Substitutions in an antibody Fv modelled against ribosomal protein uL23

The target is large ribosomal subunit protein uL23 from Syntrophus aciditrophicus.

Target sequence: MTELHQIVKRMLVTEKSTLEKDEKNKYYFEVDRRANKIEIRKAVERLLKVTVDDVHVINIKGKKKRTGRIIGKRRDWKKAVVTLAQGNTIDIYHGV

Starting Fv, numbered sequentially along each chain: VH: EVKLQQSGAELARPGTSVKLSCKASGYIFDIFAMQWIKQRPGQGLEWIGAVLPLIGITRFSQKFKGKATLTADKSSSTAYMQLSSLSSEDSAVYFCARQALSTGKEKRYGWDYWGQGTSVTVSA VL: DIVMTQSQKFMSTSIGDRVSITCKASQNVDGEVAWYQQKPGQSPKLLIYSATKRYTGVPDRFIGSESGTDFTLTISNMQSEDLADYFCQQSFQLPTAFGAGTKLELK

Nothing here is measured in a laboratory: every structure and outcome is a computed prediction.

1. The first mutant carries heavy Ser102Lys, where serine makes a backbone-to-backbone hydrogen bond with target Asp91. Against the parent, here the starting design, it is predicted to bind more weakly. Lysine keeps that bond but forms no salt bridge, and heavy Ile28, Ile31 and Phe32 each lose a contact. A long side chain may unsettle the neighbouring loop.

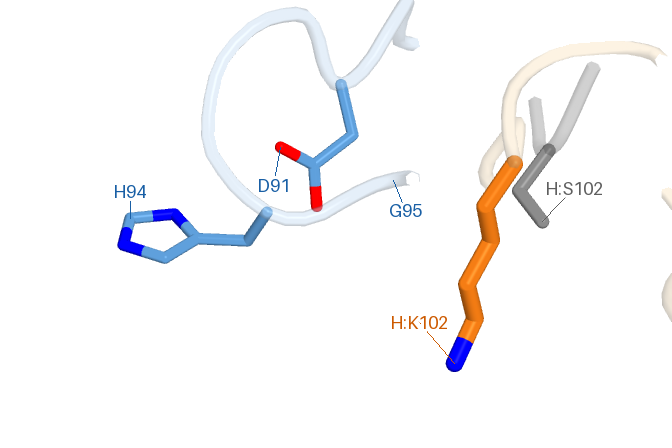
Heavy Ser102Lys near target Asp91, His94 and Gly95, with the old side chain gray, the new one orange and target residues blue. In every panel, a dashed line is a polar contact in that particular model; the text follows the consensus of the predictions, so the two can differ.

2. Heavy Tyr27Met, Phe32Tyr, Gly104Arg and Tyr109Phe come together. The old residues respectively graze target His5, pack against Leu48, skirt Gly87 and Thr89, and rest on His94. The prediction is greatly reduced binding. Heavy Arg104 reaches target Gly87, but Tyr32 leaves target Leu48 and Phe109 trades target His94 for Lys49. No single substitution can be blamed.

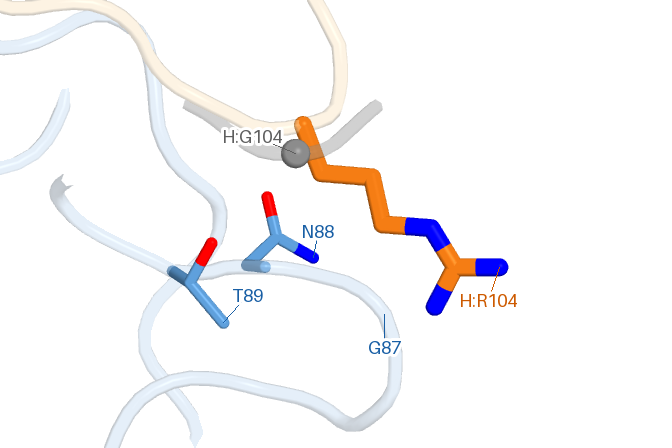
Heavy Gly104Arg beside target Gly87, Asn88 and Thr89.

3. This mutant combines heavy Phe32Trp, Leu52Ile, Leu54Pro and Ser102Tyr. The old residues respectively contact target Leu48; Ile92, Tyr93 and Val96; Val13; and Asp91. Its modelled binding underperforms the parent's. Heavy Tyr102 reaches target Leu48 and Ile90 but loses the Asp91 bond, while the other three positions lose packing, probably outweighing that gain.

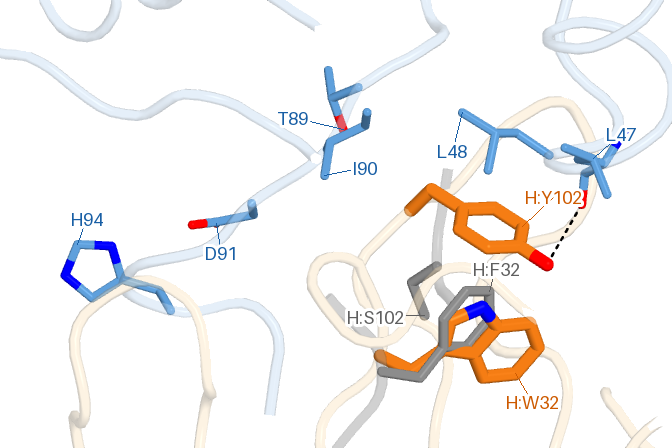
Heavy Ser102Tyr and Phe32Trp with target Leu47, Leu48, Thr89, Ile90, Asp91 and His94.

4. Heavy Tyr27Gln replaces a ring that only brushes target His5. Predicted affinity worsens sharply. No reliable pose emerges, and so slight a contact cannot explain the loss. The tyrosine may instead support the shape of CDR-H1.

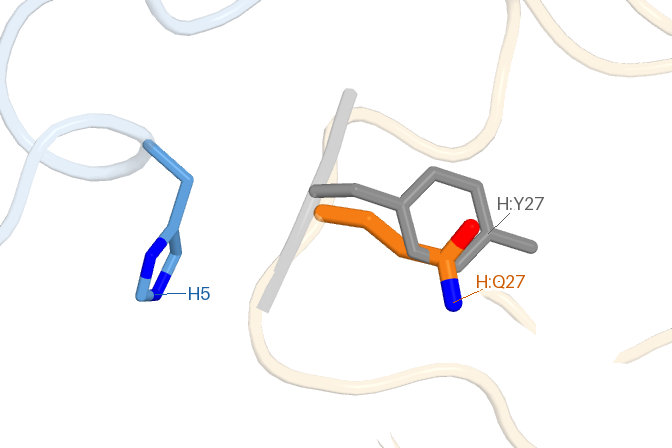
Heavy Tyr27Gln near target His5, with the mutant laid onto the parent's pose.

5. Heavy Val51Trp enlarges a residue at the fringe of target Val96. The computed consequence is weakened binding. Tryptophan finds no stable contact, heavy Ile28 and Phe32 lose packing, and heavy Gln35 loses its hydrogen bond to the backbone of target Gly95. The bulk probably disturbs the antibody's own packing.

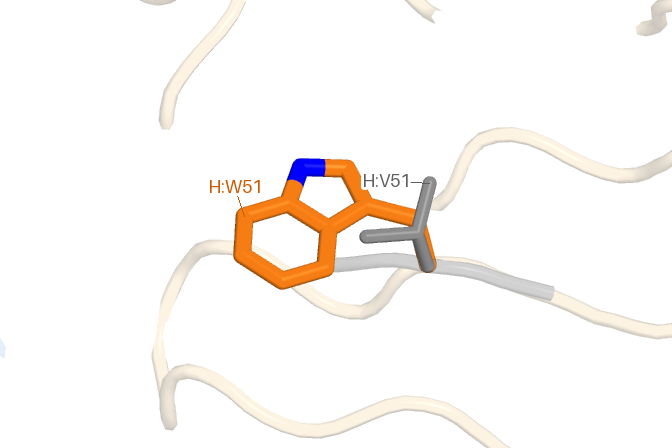
Heavy Val51Trp, with the parent laid onto the new pose and no target residue close enough to draw.

6. Heavy Leu101Met is paired with light Glu32Ser. The leucine packs against target Leu48, Ile90 and Ile92, while the glutamate grazes target His94. If tested, the mutant should come out ahead of the parent. Methionine keeps both isoleucine contacts, serine makes no lasting contact, and heavy Gln99 gains a hydrogen bond to target His94. Flexible methionine may let CDR-H3 settle better, although neither substitution is tested alone. Both are carried forward.

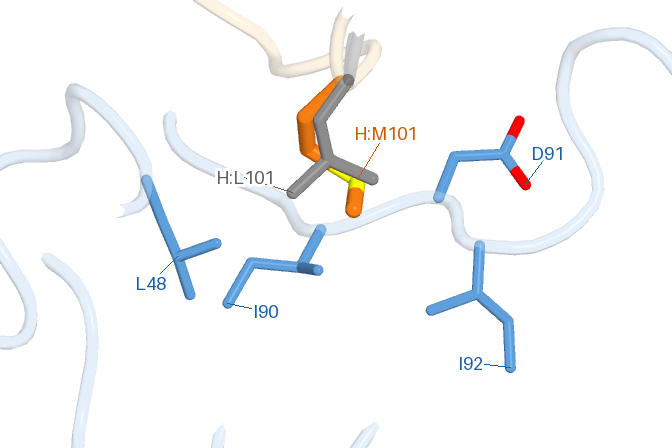
Heavy Leu101Met among target Leu48, Ile90, Asp91 and Ile92.

7. Heavy Ile55Leu and Ser102Pro alter a residue lying against target Tyr93 and one that bonds to Asp91 and touches His94. Against the new parent, the mutant is predicted to bind more weakly. Leucine retains its contact, but the Asp91 bond disappears, as does the one from heavy Gly104 to target Thr89. Proline, with its rigid ring and no amide hydrogen, is the likelier cause.

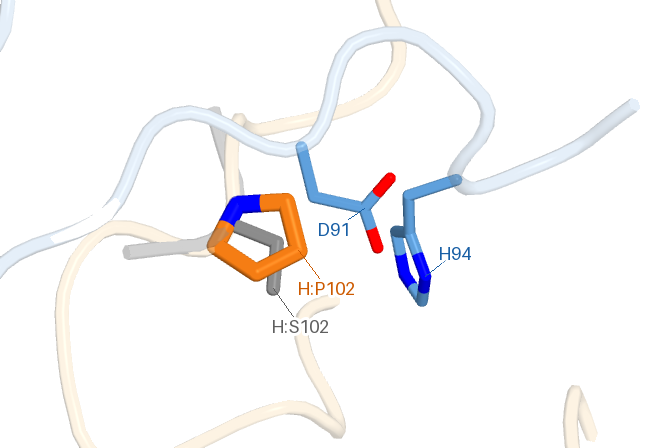
Heavy Ser102Pro beside target Asp91 and His94.

8. Heavy Asp30Tyr changes a residue in marginal contact with target Arg10. The prediction is essentially no effect on binding. The pose shifts and tyrosine hydrogen-bonds to the backbones of target His5 and Val8, but heavy Ile31 leaves target Met11 and Ile92. Gains and losses appear to cancel, and the parent stays.

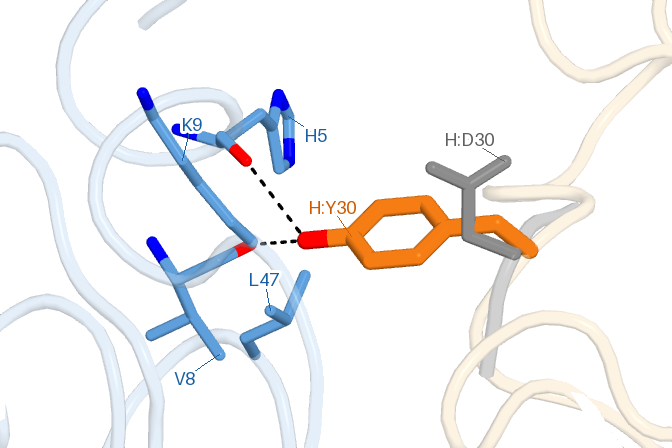
Heavy Asp30Tyr with target His5, Val8, Lys9 and Leu47, the parent laid onto the new pose.

9. Heavy Asp30Thr, Ile31Leu, Phe32Arg and Leu52Phe are combined. The aspartate grazes target Arg10, and the other three cover target Met11, Leu48, Ile92, Tyr93 and Val96. Modelled binding falls far short of the parent's. Without a trustworthy pose the cause is uncertain, but reshaping this hydrophobic patch while adding a charge is plausibly costly.

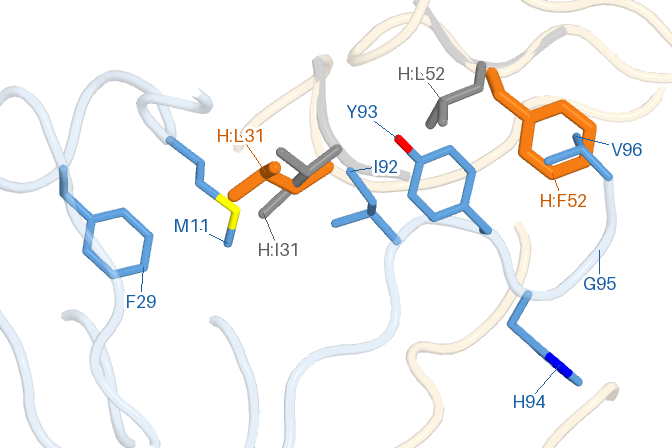
Heavy Ile31Leu and Leu52Phe with target Met11, Phe29 and Ile92 through Val96, the mutant laid onto the parent's pose.

10. Heavy Ala100Asn replaces a small residue that just reaches target His94. Predicted affinity worsens. Asparagine makes the same faint contact and nothing else changes, so the contacts leave this result unexplained.

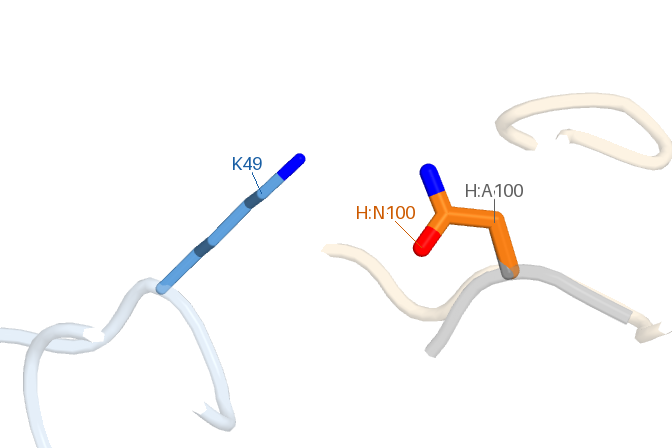
Heavy Ala100Asn near target Lys49.

11. Heavy Ile55Lys puts a charge where isoleucine packs against target Tyr93. The computed consequence is strengthened binding. Lysine only skims target Val13 and Tyr93, while heavy Ile57 gains contact with target Val96. The contacts offer little explanation, though this position may be exposed enough to suit a polar side chain. The mutant becomes the parent.

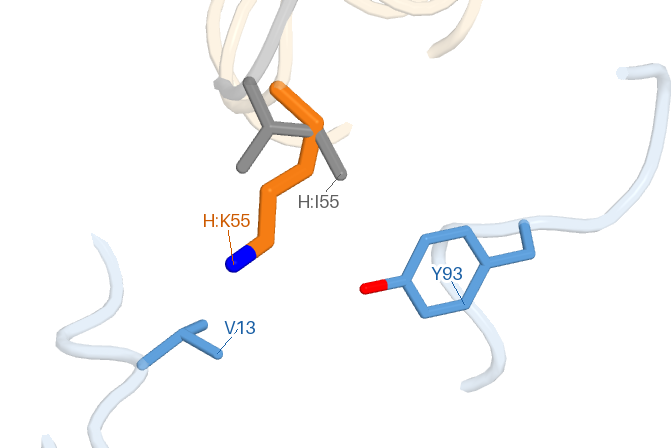
Heavy Ile55Lys beside target Val13 and Tyr93.

12. This mutant carries heavy Gly26Thr, Val51Tyr, Leu52Ile and Arg59Tyr. The glycine grazes target His5 and Leu47, the valine grazes Val96, the leucine covers Ile92, Tyr93 and Val96, and the arginine rests on Val96. If tested, it should come out far behind the parent. In a shifted pose, heavy Tyr59 bonds to the backbone of target His94, but heavy Ile52, Ile57 and Tyr59 all leave target Val96. Losing that hydrophobic packing probably matters.

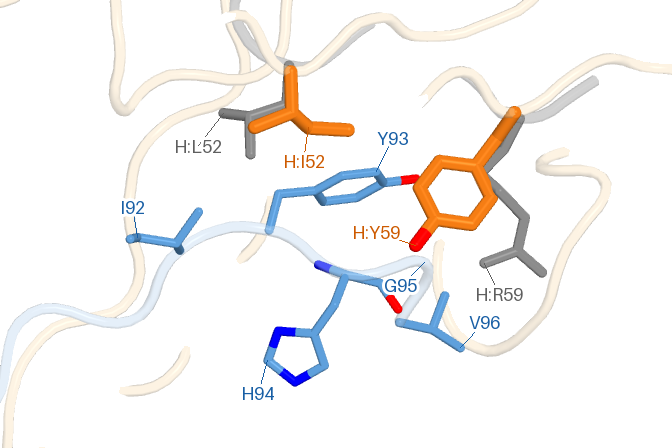
Heavy Leu52Ile and Arg59Tyr with target Ile92 through Val96.

13. Heavy Tyr27Phe, Ile28Val, Ala33Val and Ala50Arg come together. The isoleucine packs against target Val8, Arg10 and Leu47, the tyrosine grazes His5, and the alanines lie lightly against the target's C-terminal tail. Relative to the parent, predicted binding is much weaker. The shorter heavy Val28 retains only target Arg10. Heavy Arg50 bonds to target Gly95 while heavy Gln35 loses that bond, suggesting crowding, though the effects cannot be separated.

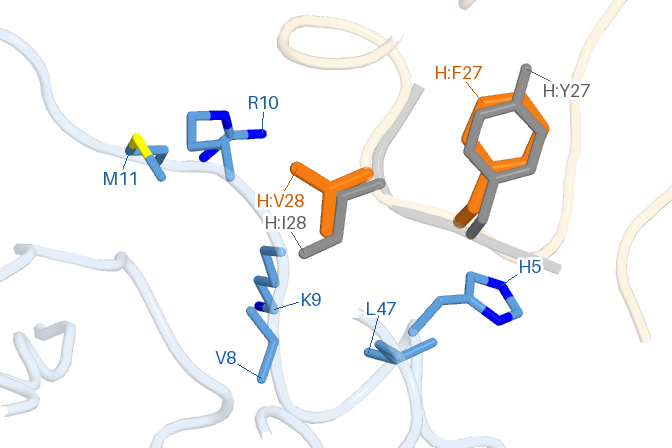
Heavy Ile28Val and Tyr27Phe with target His5, Val8, Lys9, Arg10, Met11 and Leu47.

14. Heavy Arg59Tyr now appears alone, replacing the arginine that lies against target Val96. The prediction is greatly reduced binding. Tyrosine holds no stable contact and, as in mutant 12, heavy Ile57 leaves target Val96 and heavy Gln35 loses its bond to target Gly95. Arginine's long, flexible chain seems to seat the tail better than a ring does.

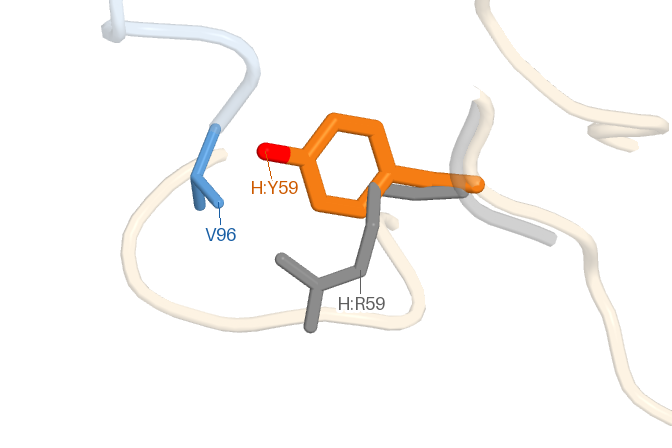
Heavy Arg59Tyr beside target Val96.

15. Heavy Phe32Leu removes the ring that packs against target Leu48. Modelled binding falls far below the parent's. Leucine makes no lasting contact, heavy Ile31 also leaves target Leu48, and heavy Met101 moves there from target Ile90. Since tryptophan also loses this contact, the site appears to want a ring of about phenylalanine's size.

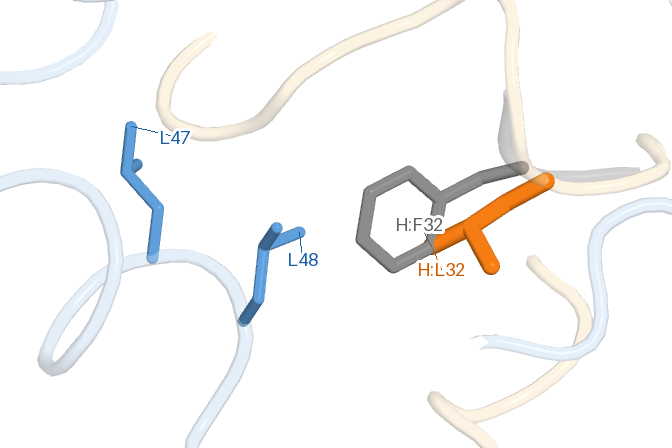
Heavy Phe32Leu near target Leu47 and Leu48.

16. Heavy Asp30Asn, Phe32Tyr and Gln99Asn accompany the reversion light Ser32Glu. The old heavy residues respectively graze target Arg10, pack against Leu48, and bond to His94 while touching Gly95; the serine has no stable partner. Predicted affinity improves. Heavy Asn30 packs against target Arg10 and bonds to the Met11 backbone, and heavy Tyr32 keeps target Leu48, unlike in mutant 2. Heavy Asn99 bonds to the backbone of target His94, which also bonds to light Glu32. These bonds may outweigh lost contacts with target Gly95 and Val96, but no substitution earns individual credit. All four are carried forward.

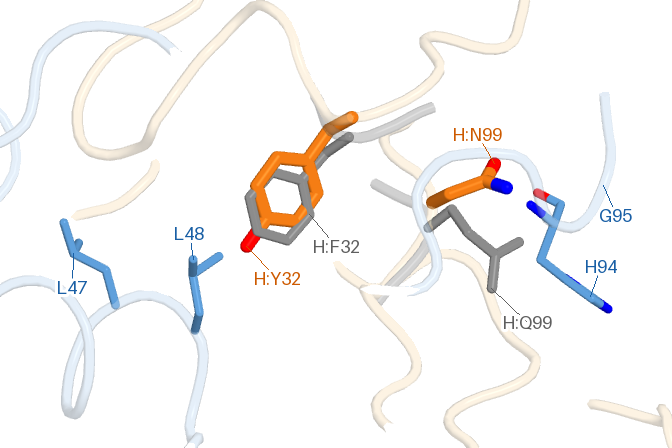
Heavy Gln99Asn and Phe32Tyr with target Leu47, Leu48, His94 and Gly95.

17. Heavy Ile31Gln and Tyr109Gln replace an isoleucine nestled among target Met11, Leu48 and Ile92 and a ring resting on target His94. The computed consequence is severely weakened binding. No dependable pose results. Polar amides probably fit these packing sites poorly, though either could be responsible.

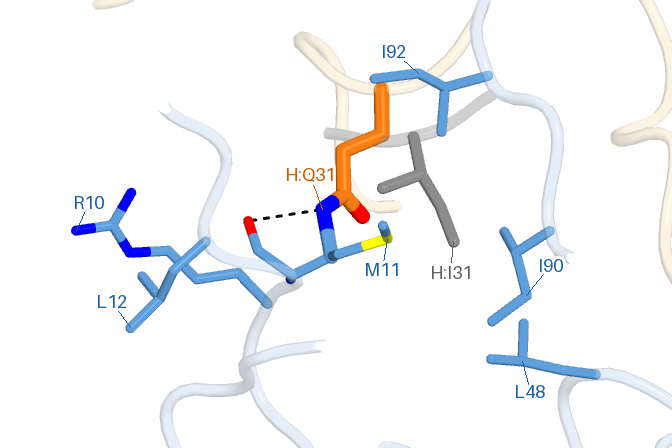
Heavy Ile31Gln with target Arg10, Met11, Leu12, Leu48, Ile90 and Ile92.

The best design is mutant 16, predicted to bind far better than the start, with a confidently modelled interface. It carries heavy Asp30Asn, Phe32Tyr, Ile55Lys, Gln99Asn and Leu101Met, and the original light chain.

Final sequence: VH: EVKLQQSGAELARPGTSVKLSCKASGYIFNIYAMQWIKQRPGQGLEWIGAVLPLKGITRFSQKFKGKATLTADKSSSTAYMQLSSLSSEDSAVYFCARNAMSTGKEKRYGWDYWGQGTSVTVSA VL: DIVMTQSQKFMSTSIGDRVSITCKASQNVDGEVAWYQQKPGQSPKLLIYSATKRYTGVPDRFIGSESGTDFTLTISNMQSEDLADYFCQQSFQLPTAFGAGTKLELK

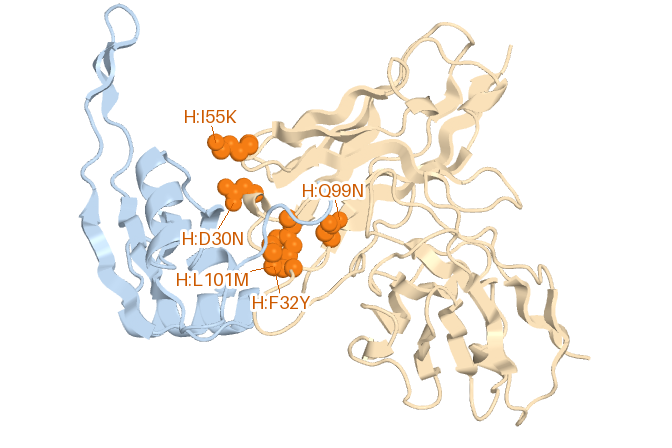
The whole final complex, with the target pale blue, the binder pale orange and side chains that differ from the start as orange spheres.

The predictions favor aliphatic side chains at heavy 28, 31, 52, 54, 57 and 101, covering target Val8, Met11, Val13, Leu47, Leu48, Ile90, Ile92 and Tyr93. Target Leu48 also suits phenylalanine or, in some settings, tyrosine at heavy 32, while target Val96 is held by heavy Arg59 and light Leu94. Around this packing, the favored design places hydrogen-bonding partners: heavy Asn30 for target Met11, the heavy Ser102 and Gly104 backbones for target Asp91 and Thr89, and heavy Asn99 and light Glu32 for target His94, which heavy Tyr109 also covers. Heavy Lys107 forms a salt bridge with target Asp91, and lysine is preferred at heavy 55.

The predictions discourage replacing heavy Tyr27 or Arg59, enlarging heavy Val51, Ala100 or Ser102, and putting leucine at heavy 32. Less certainly, they disfavor proline at heavy 102 and polar side chains in the hydrophobic patch. New contacts seem to help little when they displace established packing.